# Nanobody design against a plant O-methyltransferase dimerisation domain

The target is a plant O-methyltransferase dimerisation domain-containing protein from lamiids.

Target sequence: MGPSANIQLPTQAEEERNCTYAMQLMSSSVLPVVLHSTIQLDVFEILAKDKATKLSALEIVSHMPNCKNPDAATMLDRMLYVLASYSLLDCSVVKEENGVMKRVYVLGTM

Starting nanobody, numbered sequentially: EVQLVESGGGVVQPGGSLRLSCVASRITVSDDNMAWYRQTPGNQRDWLATIQSSGNLYYADSVKGRFTVSRDNAKNTVYLQMNSLRPEDTALYYCRDITNDYWGQGTLVTVSS

Predicted structure:
Amino acid sequence: MGPSANIQLPTQAEEERNCTYAMQLMSSSVLPVVLHSTIQLDVFEILAKDKATKLSALEIVSHMPNCKNPDAATMLDRMLYVLASYSLLDCSVVKEENGVMKRVYVLGTM
Amino acid sequence: EVQLVESGGGVVQPGGSLRLSCVASRITVSDDNMAWYRQTPGNQRDWLATIQSSGNLYYADSVKGRFTVSRDNAKNTVYLQMNSLRPEDTALYYCRDITNDYWGQGTLVTVSS
Repeated sequence: MGPSANIQLPTQAEEERNCTYAMQLMSSSVLPVVLHSTIQLDVFEILAKDKATKLSALEIVSHMPNCKNPDAATMLDRMLYVLASYSLLDCSVVKEENGVMKRVYVLGTM
Repeated sequence: EVQLVESGGGVVQPGGSLRLSCVASRITVSDDNMAWYRQTPGNQRDWLATIQSSGNLYYADSVKGRFTVSRDNAKNTVYLQMNSLRPEDTALYYCRDITNDYWGQGTLVTVSS
């Protein structure tokens, strides 16, 4: 009787790849909502106004009329990062004076 | 023509304070979102603070708690009160009308250690 080559369990590396794929599938439903919301907030118009300048989420919020939500910059940064992961924006990281890293965005070249 | 004229810059020791003024002509500062920026040589301008037409205030994390933006509508003037100044605050400071994208000429602040 030959070796039982059919007794195979996924390796740790295969389990990690399967988890990564599942997370990508779950996150794919986020893009349409994020895109719709950022268009409604005129985010692309704000970025287009300062074409060569990279803007943080906090600075983008400061350009918006009458934004009263104290968490708006944090929420916007999450949305911008999703857009950047789909190459709709370019994202860079800048080191602040206090050592903290800050994400900044500009319109993508696509 | 629209003009934004910054003043109040100068030399100050670390820990000191300065108040910058931005006097506007041909626009009404209370109708627009007004902001302060600063620039060091070889770098892009950094946003510091915004006062929106609504009165809402926004600050960059690097200056929050030390700088205060305000305006005096009767004088058509926007202010930046800078406290607890540090040598890294040395820069050319600009006023901007964000709504219409006008910039001032800048006022120099030097914080000498």

Every structure here, and every gain, loss or tie, is a computed estimate and not a measurement.

## CDR2 and the target's helix around Ser62

The first step puts serine in place of Thr50 and asparagine in place of Tyr58, both in the nanobody's CDR2. Predicted binding is far weaker. Originally, Thr50 hydrogen-bonds to and packs against target Ser62, while Tyr58 lies against target Val61 and Ser62 and hydrogen-bonds to the target's Cys67 backbone. The variant has no reliable pose, perhaps because the smaller side chains cover too little of this helix.

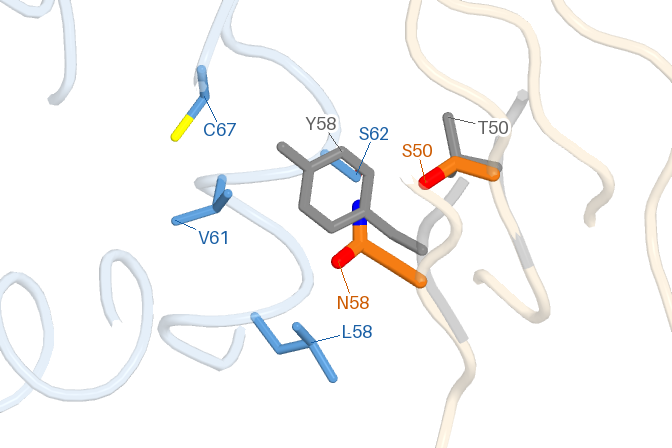
Binder replacements Thr50 to serine and Tyr58 to asparagine near target Val61, Ser62 and Cys67, with old side chains gray, new ones orange and target residues blue. The close-ups each come from a single predicted structure, whose polar contacts are dashed; the text follows the consensus of the predictions, so the two can differ.

With lysine in place of Thr50 and aspartate in place of Tyr58, the design scores far below the running best, still the starting nanobody. Again no dependable pose emerges. Charged groups are costly to bury and probably suit this packed patch poorly.

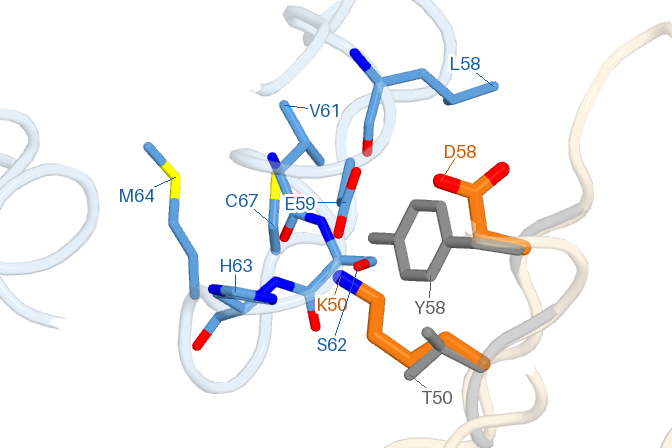
Lysine at binder position 50 and aspartate at 58, laid onto the earlier pose near target Val61, Ser62 and Cys67.

Next come glutamate in place of Gln52 in CDR2 and tyrosine in place of Thr99 in CDR3, and predicted affinity falls sharply. Gln52 hydrogen-bonds to the target backbone at Ser62 and Met64, whereas Thr99 only grazes target Lys49. Glutamate cannot donate hydrogen bonds as the amide does, a possible cause, though the variant's placement is too uncertain to tell.

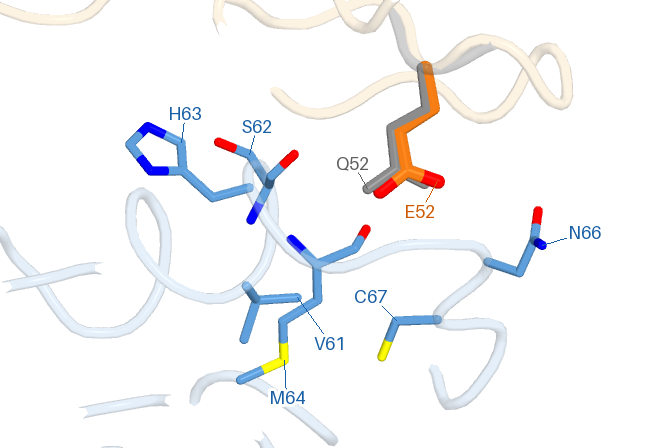
Glutamate in place of binder Gln52, overlaid on the earlier pose beside target Ser62 and Met64.

## CDR3 and CDR2 between target Lys49 and Cys67

Aspartate in place of Asn100 and alanine in place of Asp101, both in CDR3, leave predicted binding about the same. Position 100 makes no lasting contact either way. Alanine removes a like charge near target Asp50, while binder Gln44 gains a hydrogen bond to the target's Lys54 backbone and binder Asn56 loses its bond to target Cys67. These effects may cancel, and neither replacement is kept.

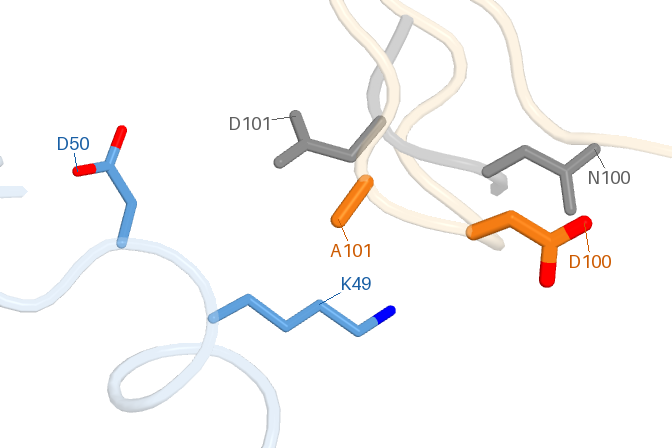
Aspartate at binder position 100 and alanine at 101, with target Lys49 and Asp50.

A design with threonine in place of Tyr58 and isoleucine in place of Thr99 is inferior by the score. Its pose is unreliable. Since Thr99 contributes little contact, losing the ring over target Val61 and Ser62 is the likelier cause.

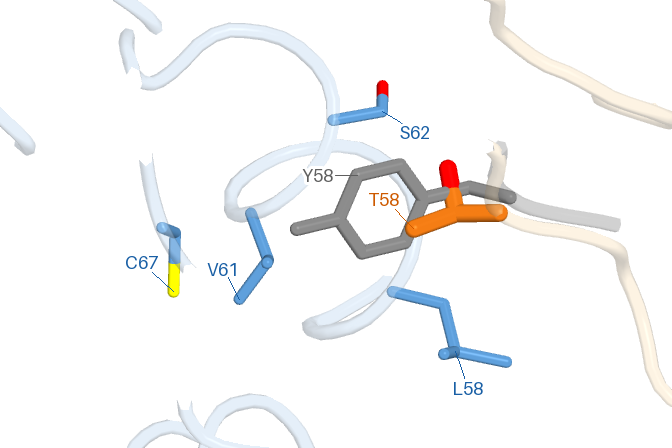
Threonine in place of binder Tyr58, near target Val61, Ser62 and Cys67.

Phenylalanine in place of Tyr58, together with tyrosine in place of Ile98 in CDR3, makes predicted binding far stronger. Phe58 gives up the hydrogen bond to target Cys67 but still packs on target Val61 and Ser62, suggesting that the ring matters more than the hydroxyl. Tyr98 keeps isoleucine's backbone hydrogen bond to target Lys49 and its packing on target His63, and now also lies against that lysine, as does binder Asp101. The two replacements share the credit and enter the running best.

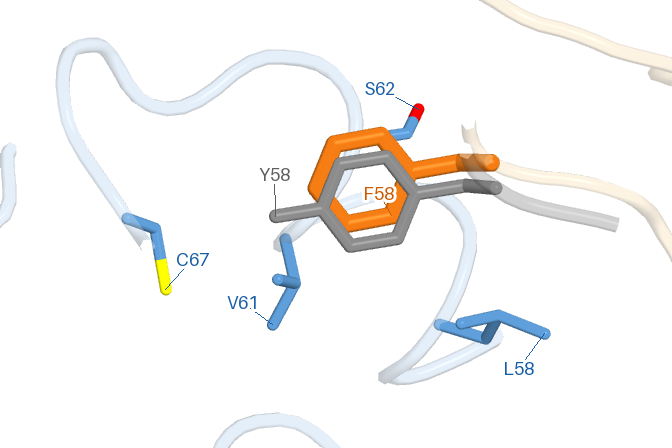
Phenylalanine in place of binder Tyr58, with target Leu58, Val61, Ser62 and Cys67.

The following step has alanine in place of Asn56 in CDR2 and glutamine in place of Tyr98, and it scores level with the running best. Ala56 loses the hydrogen bond to the target's Cys67 backbone. Gln98 trades packing on target Lys49 for hydrogen bonds to target Ser62 and His63, and binder Asn33 and Gln52 add bonds to the target backbone. Polar gains may offset the losses, and the running best stands.

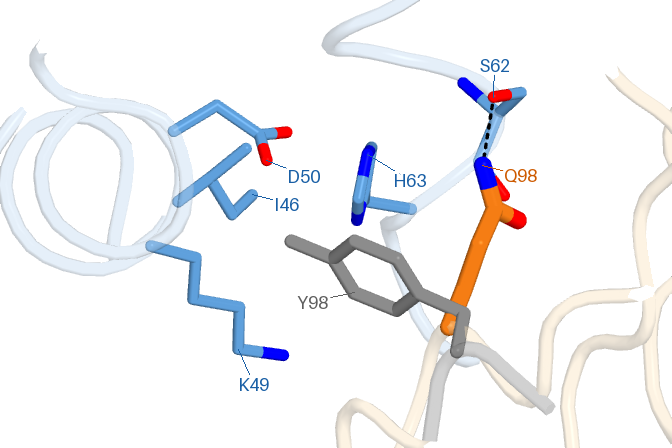
Glutamine in place of binder Tyr98, among target Lys49, Ser62 and His63.

## Around target His63, Lys68 and Asp50

With threonine in place of Ala35 in CDR1 and aspartate in place of Ser54 in CDR2, predicted affinity rises. Neither old residue has a persistent contact in the running best. Thr35 now brushes target His63, and Asp54 forms a salt bridge with Lys68 on a target loop. That charge pair is the more plausible source of the gain, though it is not tested alone. Both replacements carry forward.

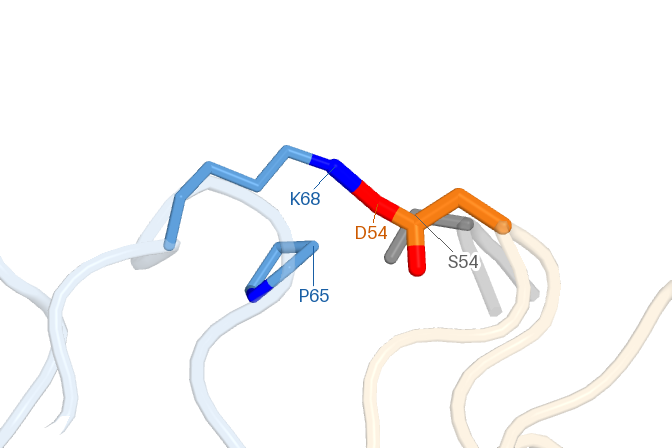
Aspartate in place of binder Ser54, beside target Pro65 and Lys68.

Alanine in place of Tyr59 in CDR2 and tryptophan in place of Arg96 in CDR3 give a design that scores far below the running best. Position 59 only skims target Leu58 either way. Arg96 forms a salt bridge with target Asp50, despite the like charge of target Lys49 nearby, whereas tryptophan packs on target His63. Binder Arg45 picks up a bridge to that aspartate, apparently without making up the loss.

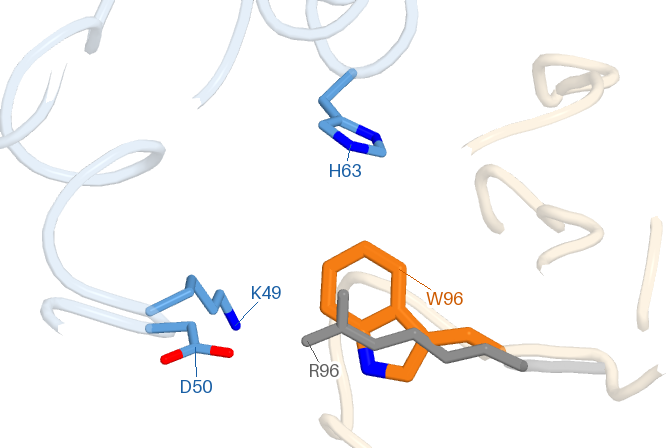
Tryptophan in place of binder Arg96, with target Lys49, Asp50 and His63.

Predicted binding is also much weaker with leucine in place of Asn56 and lysine in place of Arg96. Leu56 exchanges the hydrogen bond to target Cys67 for glancing contact. Lys96 keeps the positive charge but holds no lasting contact, so the bridge to target Asp50 may need arginine's longer reach and broad guanidinium group.

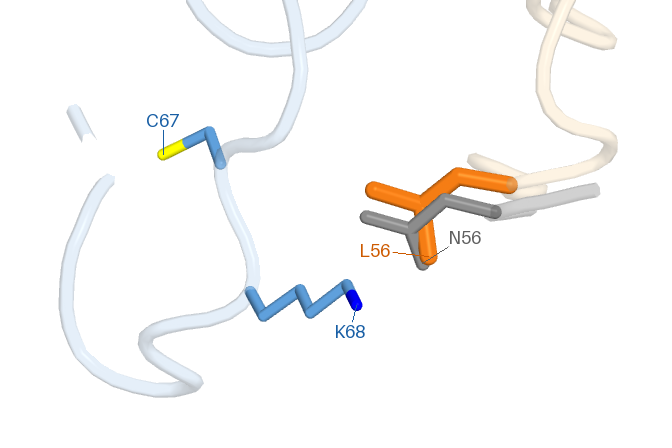
Leucine in place of binder Asn56, near target Cys67 and Lys68.

Asparagine in place of Arg96 with arginine in place of Thr99 is far inferior by the score. The short, neutral Asn96 loses the bridge to target Asp50. Arg99, like threonine, hardly meets target Lys49, so an arginine farther along the loop seems to be no substitute.

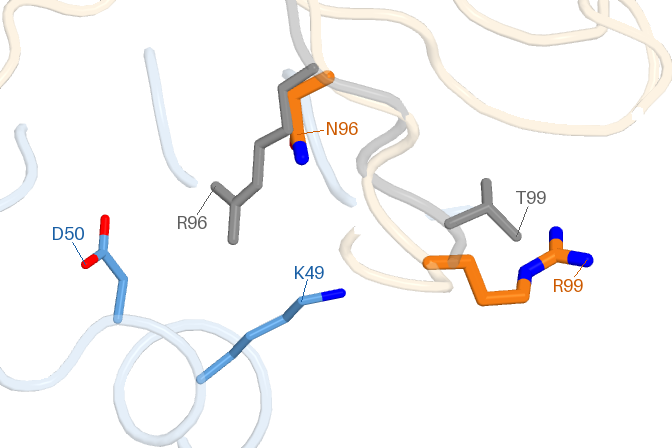
Asparagine at binder position 96 and arginine at 99, with target Lys49 and Asp50.

When glutamine in place of Thr50 accompanies lysine in place of Arg96, predicted affinity falls steeply. The variant cannot be placed with confidence. Lys96 keeps a pose when paired with Leu56, so the longer glutamine may add trouble by crowding target Ser62.

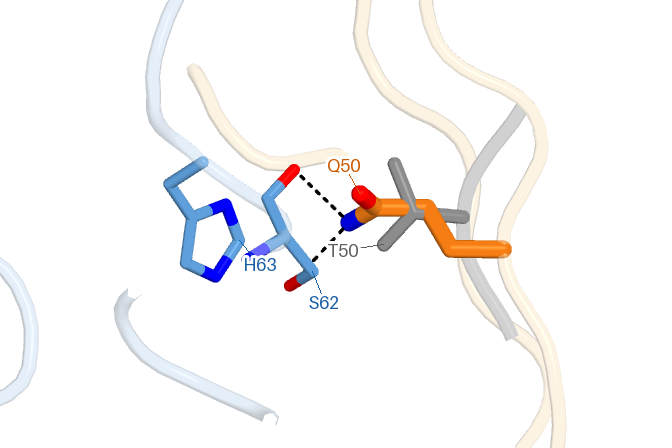
Glutamine in place of binder Thr50, near target Ser62 and His63.

Leucine in place of Thr35 and serine in place of Asp101 make predicted binding weaker. Leu35 packs more fully on target His63, while Ser101 retains only a trace of aspartate's contact with target Lys49. Losing an acid beside that lysine may outweigh the added packing, but the contacts do not settle it.

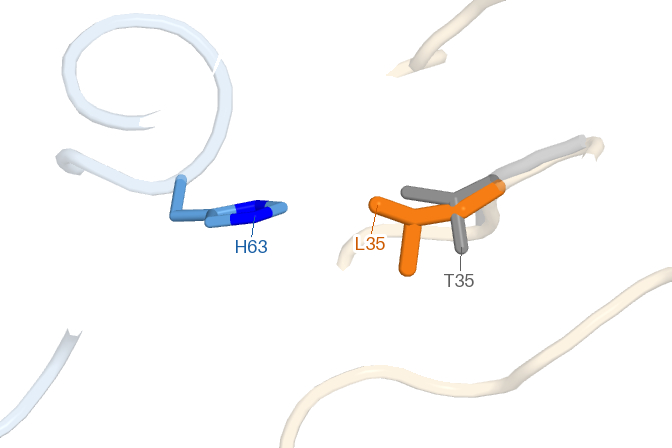
Leucine in place of binder Thr35, beside target His63.

## Contacts with target Cys67 and Lys49

Phenylalanine in place of both Asn56 and Tyr59 leaves predicted affinity essentially unchanged. Phe56 swaps the hydrogen bond to target Cys67 for packing on target Lys68, to which binder Gln52 now hydrogen-bonds. Position 59 still just brushes target Leu58. The exchange looks even and is not kept.

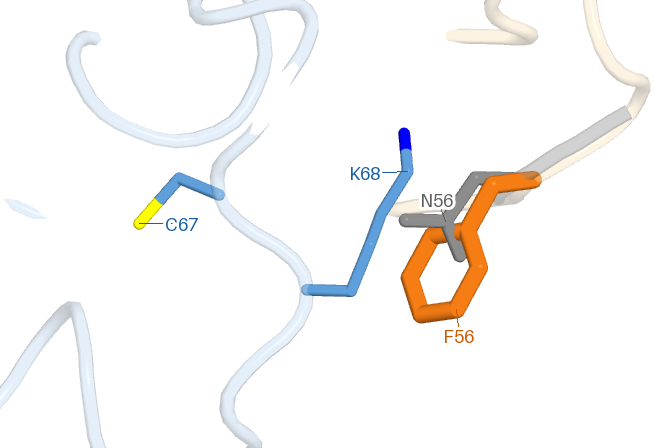
Phenylalanine in place of binder Asn56, with target Cys67 and Lys68.

With lysine in place of Arg96 and asparagine in place of Tyr98, the design scores far below the running best. The bridge to target Asp50 disappears again. Asn98 keeps the backbone bond to target Lys49 and adds a hydrogen bond to target His63, but neither it nor binder Asp101 packs on that lysine.

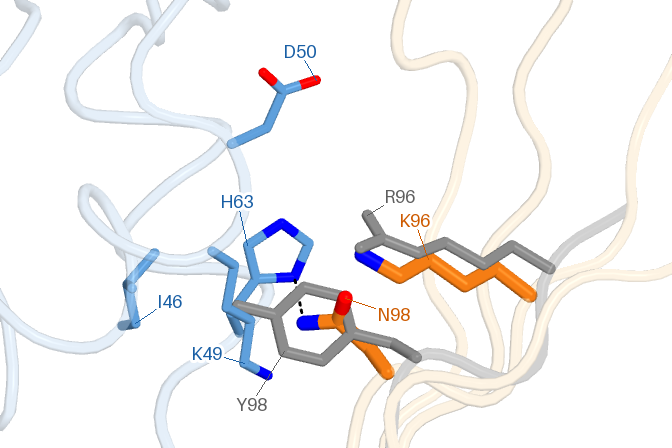
Lysine at binder position 96 and asparagine at 98, near target Lys49, Asp50 and His63.

Lysine in place of Asn56, paired with asparagine in place of Tyr98, makes predicted binding much weaker. Lys56 preserves the bond to the target's Cys67 backbone, but may sit uneasily near target Lys68. Asn98 again loses packing on target Lys49 and, unlike the longer glutamine, makes no compensating bond to target Ser62. Either replacement could be responsible.

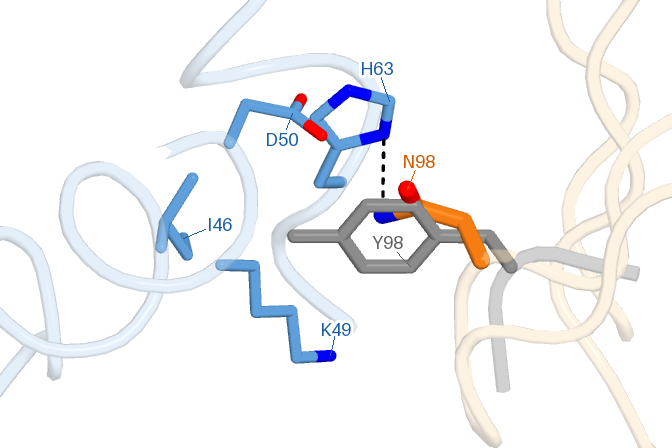
Asparagine in place of binder Tyr98, with target Lys49 and His63.

## The whole interface

The best design overall carries Thr35, Asp54, Phe58 and Tyr98. It scores far above the starting nanobody, with a moderately confident predicted interface.

Final sequence: EVQLVESGGGVVQPGGSLRLSCVASRITVSDDNMTWYRQTPGNQRDWLATIQSDGNLFYADSVKGRFTVSRDNAKNTVYLQMNSLRPEDTALYYCRDYTNDYWGQGTLVTVSS

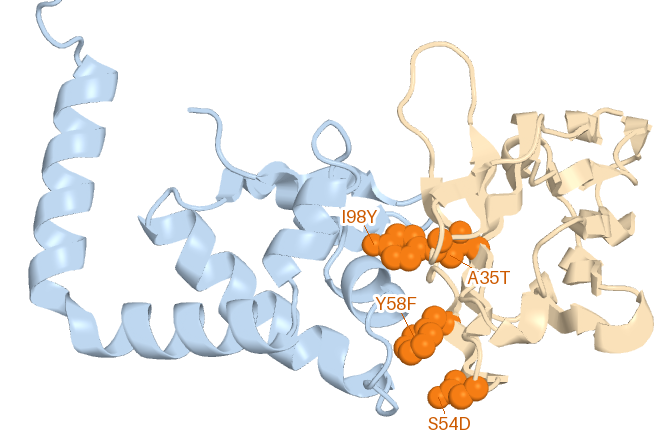
The final complex, with the target pale blue, the binder pale orange and side chains that differ from the start as orange spheres.

The predictions favor close packing on the target helix from Leu58 to Ser62, supplied by the binder's framework Trp47, a compact threonine at 50 and an aromatic ring at 58. An amide at binder position 52 bonds to the adjoining target backbone. On either side, they favor arginine at binder position 96 for target Asp50 and aspartate at 54 for target Lys68. Tyrosine at binder position 98 covers target Lys49 and His63, with glutamine a possible alternative, while position 56 tolerates alanine or phenylalanine.

Because the replacements come in pairs, the cautions are inferences. The predictions argue against replacing binder Arg96, even with lysine, and against altering Thr50, putting acid at 52, removing the ring at 58 or shortening 98 to asparagine.